# Substitutions in a minibinder against a HigA2-like protein

The target is a HigA2-like helix-turn-helix domain-containing protein.

Target sequence: MSTARATATADQLDPPRSSPDLEVRELEKRTRLMRIITRLIAVSDLGSREIARRAGLPVQKISDLLAGRLEHLGVDELHALRRTLELEAP

Starting binder: SRFMLRYLRKAFRIAKRILRRNPKEIDRLFERLVRILRELAEDDEELKEEVPEQVESLREIARELARQ

Co-folded model of the target and the binder:
């Protein structure tokens, strides 16, 4: 890797991109949250509308989650969803 | 479950993108990405059946990029 190249890219119009280590950590966090959330949904008797209502999230975001569209929910939203589902667990 | 299969496939697609963007880090990133994605499948037999094919697809991409 060239450090001179990293310096030169600071002048570009596009914003700096995340390092690969940050991208992998983000994928790791989201994947672990999805594993937990999926287990909690499986033991609940809640449909997507009820999950959305309790989490204070739009139904579309719950639909995105269930379709595997990760980019539409942030890590903070996934944490909030986990906490909501843990409070409702039998 | 079916939505976790969709998530798994999306997660592998993201992993492929990370490798393509970072060809000089391929060996290190490949090992981390595979570990993450296998961990997802540990408790789900449907996911376990899908993972070997997805890992091989990711490995093929990693090998191709390493030759460049």
């Amino acid at each position: 890797m060239s450090t001179a190249r990293a310096t030169a890219t600071a002048d570009q119009l596009d914003p700096p991109r995340s390092s690969p280590d940050l991208e992998v950590r983000e994928l790791e966090k989201r994947t672990r949250l999805m594993r937990i959330i999926t287990r909690l949904i499986a033991v609940s008797d809640l449909g997507s509308r009820e999950i959305a209502r309790r989490a204070g999230l739009p139904v579309q975001k719950i639909s995105d989650l269930l379709a595997g569209r990760l980019e539409h929910l942030g890590v903070d939203e996934l944490h909030a969803l986990r906490r909501t589902l843990e409070l409702e667990a039998p | 479950s079916r939505f976790m299969l969709r998530y798994l496939r999306k997660a592998f697609r993201i992993a492929k993108r990370i490798l393509r963007r970072n060809p000089k880090e391929i060996d290190r990133l490949f090992e981390r990405l595979v570990r993450i994605l296998r961990e997802l499948a540990e408790d789900d037999e449907e996911l376990k059946e899908e993972v070997p094919e997805q890992v091989e697809s990711l490995r093929e991409i990693a090998r191709e990029l390493a030759r460049q």

All structures and binding effects described here are computed predictions, not measurements.

## Design 1: E25→M

What does methionine do at binder loop position 25?

Result: Predicted binding is essentially unchanged. Glutamate has no stable target partner, while methionine rests against target P20 without evident benefit. The starting binder remains the parent sequence.

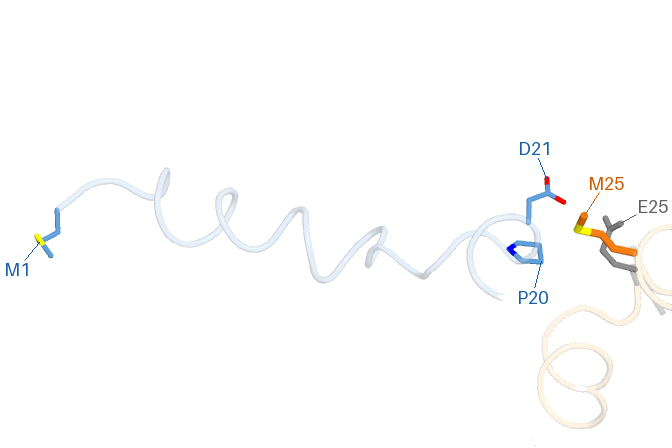
E25→M near target P20 and D21, with the old side chain gray, the new one orange and target residues blue. In every panel, a dashed line is a polar contact in that particular model; the discussion ignores those that don't recur across predictions.

## Design 2: E39→W

How does tryptophan compare with E39 in the binder's second helix?

Result: The design ranks about level and is set aside. Glutamate forms salt bridges with target R32 and R35 but lies near the like-charged target E28. Tryptophan packs against both arginines and target T31, so added packing and reduced repulsion may offset the lost bridges.

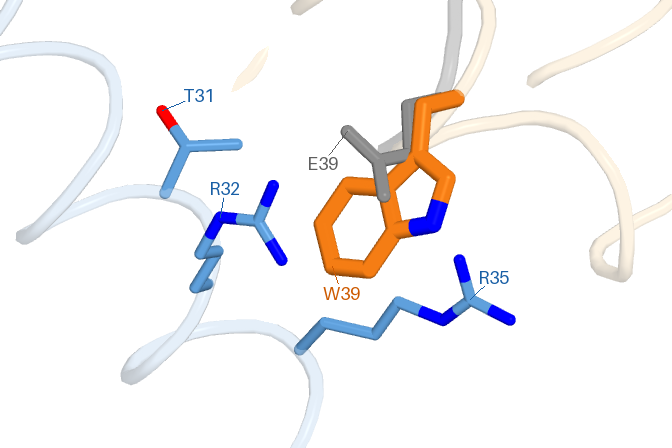
E39→W with target T31, R32 and R35.

## Design 3: R21→K

Does it matter which positive residue occupies position 21 in the binder's first helix?

Result: The predicted effect is neutral, and R21 stays. Both side chains form a salt bridge with target E23, suggesting that either charge carrier serves.

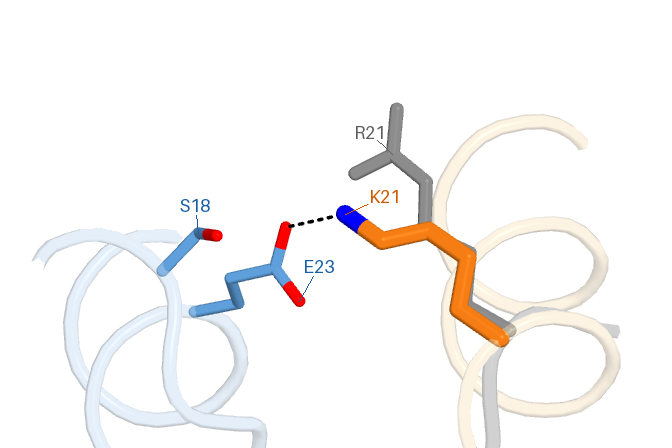
R21→K with target S18 and E23.

## Design 4: N22→K

What happens when the binder's loop asparagine becomes lysine?

Result: Predicted binding is much weaker, so N22 stays. Asparagine sits against target P20, whereas the lysine variant cannot be placed reliably on the target. Length or positive charge may be responsible, but there are no dependable contacts to judge from.

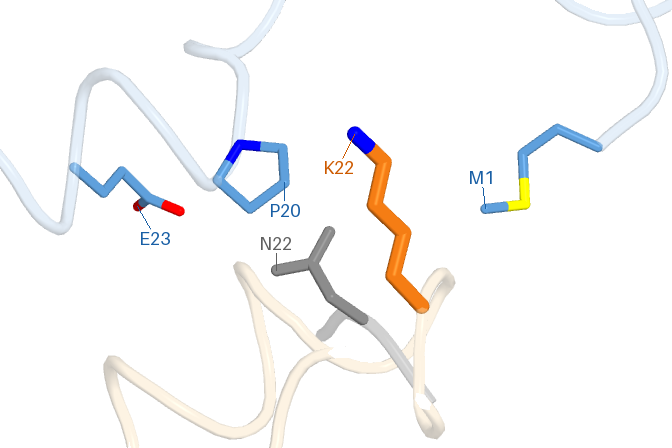
N22→K laid onto the parent sequence's pose, near target P20 and E23.

## Design 5: I36→Y

How does tyrosine fare at position 36 in the binder's second helix?

Result: The design ranks lower and is dropped. Isoleucine packs against target E28 and T31. Tyrosine adds contact with target L27 and a hydrogen bond to T31, but binder Y7 loses its own hydrogen bonds to T31, and binder R21 its salt bridge. The larger ring may disturb the surrounding fit.

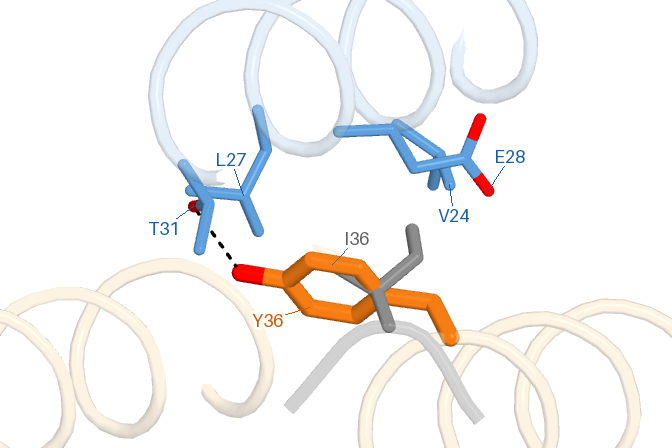
I36→Y with target L27, E28 and T31.

## Design 6: L29→A

What follows from shortening L29, in the binder's second helix, to alanine?

Result: This is expected to be a much weaker binder, and L29 is retained. Leucine lies against target P20, while alanine makes no lasting target contact. A nonpolar side chain with some reach probably supports this end of the interface.

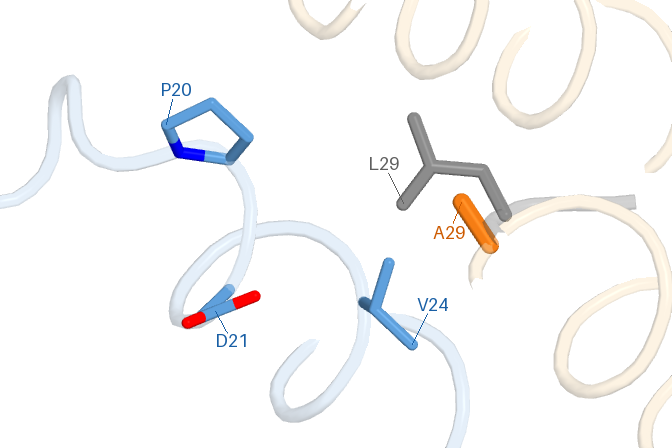
L29→A with target P20, D21 and V24.

## Design 7: A11→M

What if A11 in the binder's first helix grows to methionine?

Result: Predicted binding is about the same, so A11 stays. Alanine only grazes target L27, and methionine packs against target L27 and T31. More contact does not automatically raise the ranking.

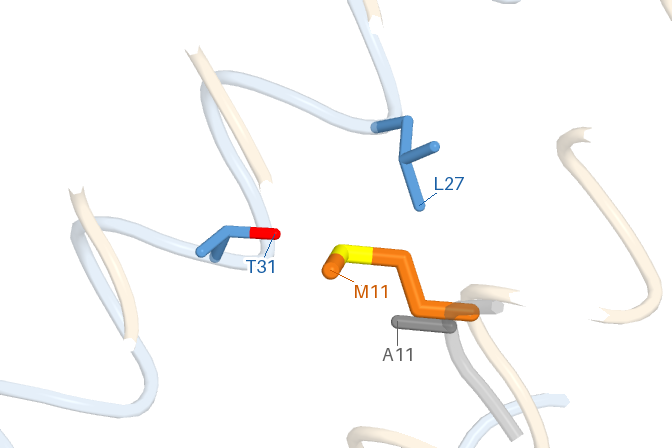
A11→M with target L27 and T31.

## Design 8: K24→R

Does arginine differ from lysine at binder loop position 24?

Result: The ranking hardly moves, and the parent sequence stands. The charge is conserved and neither residue engages the target consistently, which likely explains the tie.

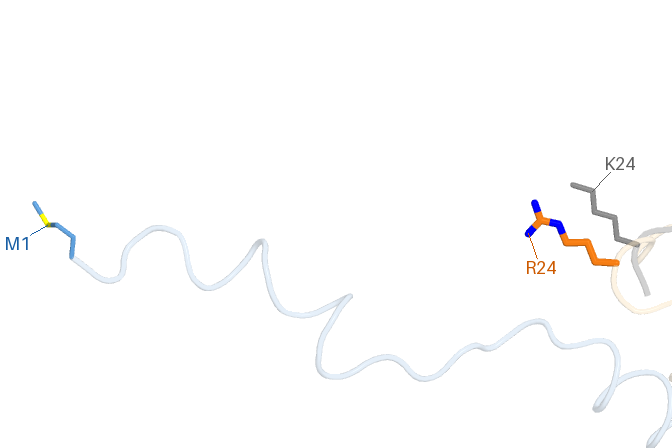
K24→R with target M1.

## Design 9: Y7→A

What is the effect of trading Y7, in the binder's first helix, for alanine?

Result: Predicted binding is stronger, and this design becomes the parent sequence. Tyrosine hydrogen-bonds to target T31 and packs against target T31, M34 and L70. Alanine keeps only the M34 and L70 contacts, while binder R6 gains a hydrogen bond to the backbone of target L66. A small side chain may let the helix settle more comfortably, outweighing the lost bonds.

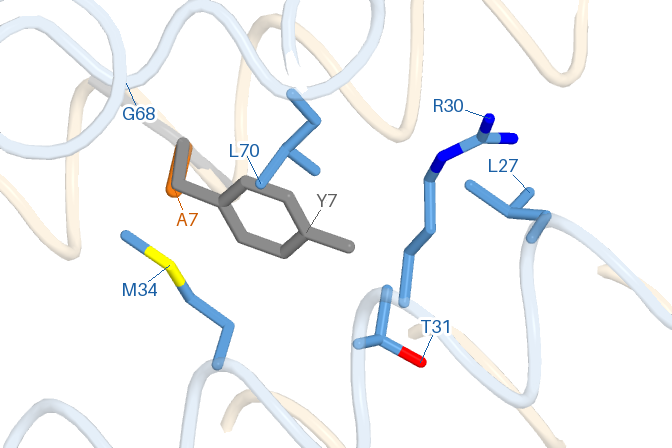
Y7→A with target T31, M34 and L70.

## Design 10: K10→L

How does leucine compare with K10 in the binder's first helix?

Result: The predicted effect is negative, so K10 stays. Lysine both touches target E71 and forms a salt bridge with it. Leucine contacts target L70 and E71, but nonpolar packing apparently cannot replace the charge pair.

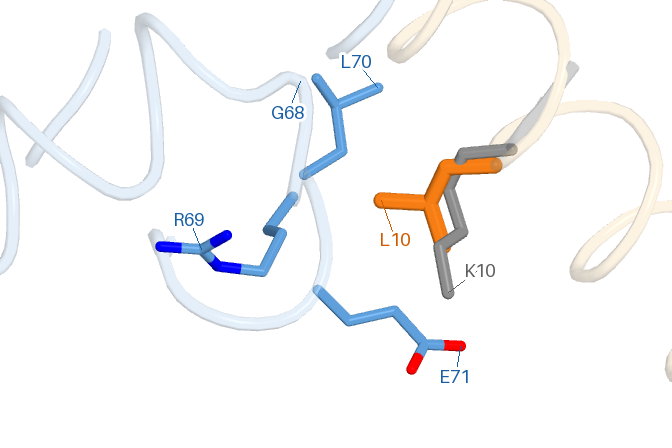
K10→L with target L70 and E71.

## Design 11: L40→G

What happens when glycine removes the side chain at position 40 in the binder's second helix?

Result: The design ranks about the same and is not adopted. Leucine packs against target T31 and R35, which glycine scarcely reaches. Binder M4 picks up contact with R35, perhaps compensating.

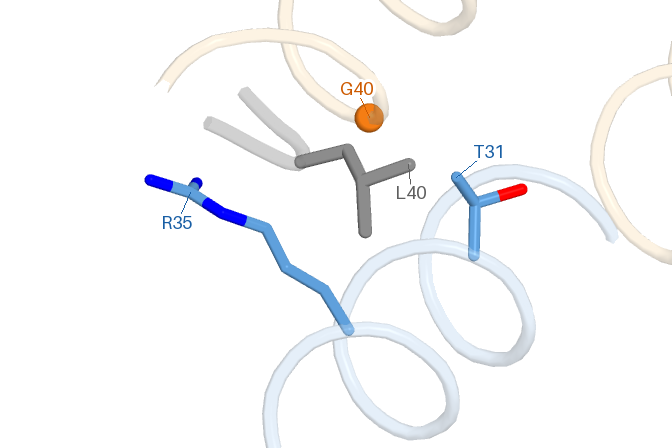
L40→G with target T31 and R35.

## Design 12: N22→D

How does a negative charge fare at binder loop position 22?

Result: Predicted binding holds steady, and N22 remains. Aspartate gives up the contact with target P20, which binder I18 now touches. Asparagine's own contact thus seems dispensable, hinting that the earlier result reflects something about lysine itself.

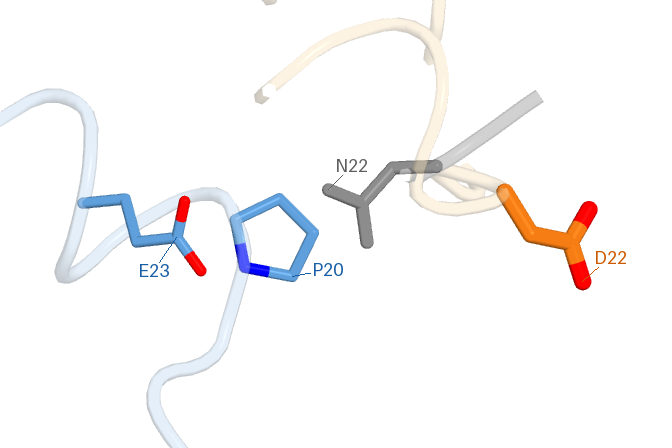
N22→D with target P20 and E23.

## Design 13: A11→L

What does leucine do at position 11 in the binder's first helix?

Result: The design ranks far lower and is discarded. Alanine brushes target L27 and T31, while leucine packs against both and target L70. These contacts alone do not explain the drop. Branched leucine may fit less easily than flexible methionine, although methionine was tried with binder Y7 still present.

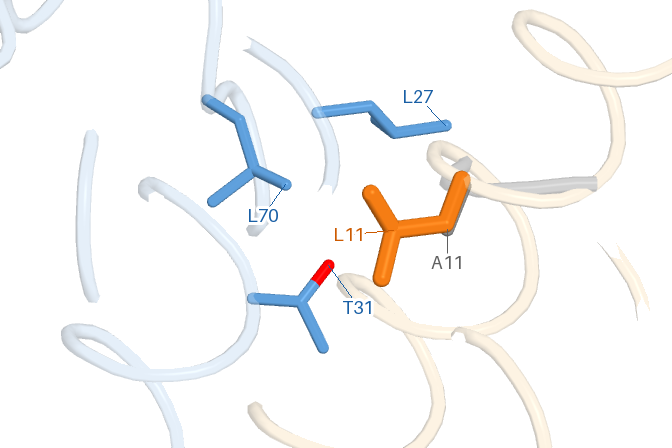
A11→L with target L27, T31 and L70.

## Design 14: R6→L

What if R6 in the binder's first helix becomes leucine?

Result: The predicted effect is negligible, and R6 stays. Leucine keeps the contact with target A67 but loses the hydrogen bond to the backbone of target L66, so that bond appears nonessential.

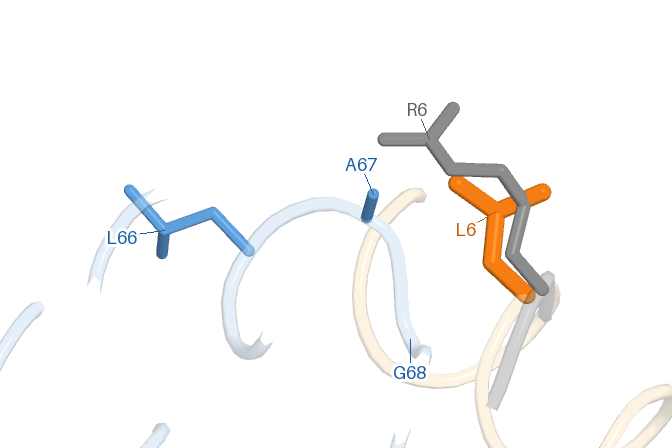
R6→L with target L66 and A67.

## Design 15: F3→A

How does alanine compare with F3, near the start of the binder's first helix?

Result: Predicted binding is similar, leaving the parent sequence unchanged. Phenylalanine covers target M34, T38 and L66, and alanine only L66. Despite its reach, the ring seems to bring little net benefit.

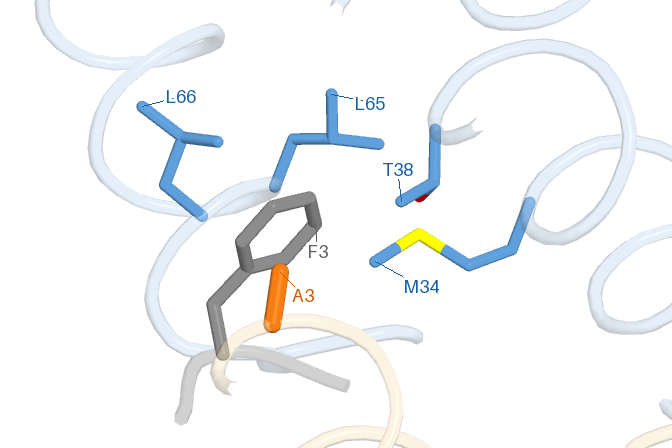
F3→A with target M34, T38 and L66.

## Design 16: L29→M

What does methionine do in place of L29 in the binder's second helix?

Result: The design ranks about equal, and L29 stays. Leucine packs against target P20, whereas methionine only skims target P20 and V24. Given alanine's result, nonpolar bulk may matter more here than one particular contact.

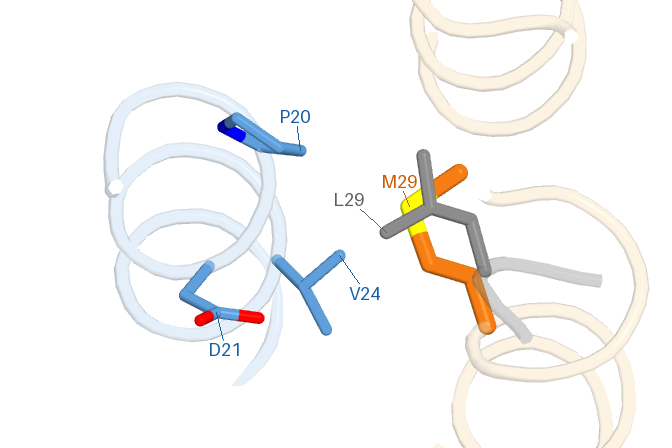
L29→M with target P20, D21 and V24.

## Design 17: F3→T

How does a small polar threonine fare at position 3 in the binder's first helix?

Result: This is expected to be a stronger binder, and the substitution is kept. Threonine loses the ring's contacts with target M34 and T38 but still touches target L66 and now hydrogen-bonds to its backbone. Since alanine makes no difference here, that bond is a likelier cause than smaller size alone.

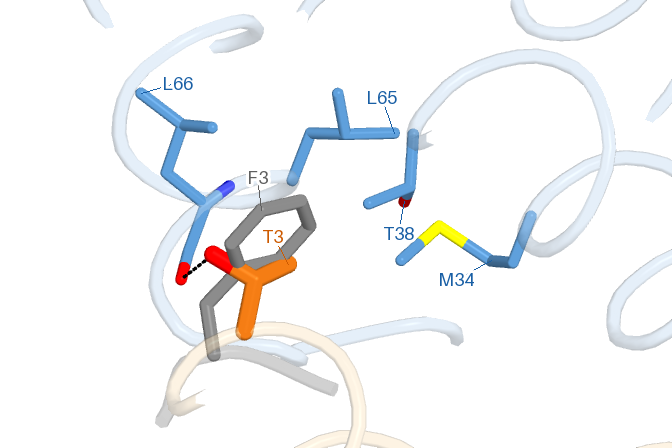
F3→T with target M34, T38, L65 and L66.

## Final design: F3→T + Y7→A

The best design carries F3→T + Y7→A. It ranks far higher than the starting binder, and its interface is predicted with confidence.

Final sequence: SRTMLRALRKAFRIAKRILRRNPKEIDRLFERLVRILRELAEDDEELKEEVPEQVESLREIARELARQ

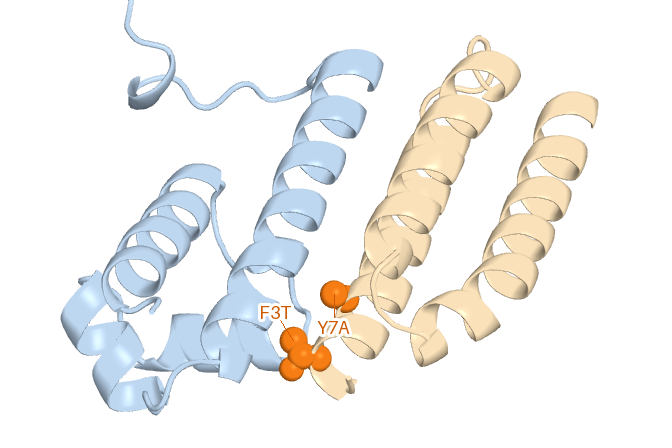
The final complex, with the target pale blue, the binder pale orange and the side chains from F3→T + Y7→A as orange spheres.

## What this target wants from a binder

On the binder's first helix, the predictions favor a small hydrogen-bonding residue at position 3, beside the backbone of target L66, and alanine at 7, against target M34. They also favor a positive charge at 10, paired with target E71. On the second helix, they favor leucine or methionine at 29, near target P20, and isoleucine over tyrosine at 36, against target L27, E28 and T31.

Further modelled salt bridges join binder R21 to target E23, binder R28 and R32 to target D21, and binder E39, E42 and D43 to target R35. Most go untested, and E39 appears replaceable.

The predictions disfavor leucine at binder positions 10 and 11, lysine at 22, alanine at 29 and tyrosine at 36. Across these designs, they reward a suitable fit over simply adding bulk or contacts.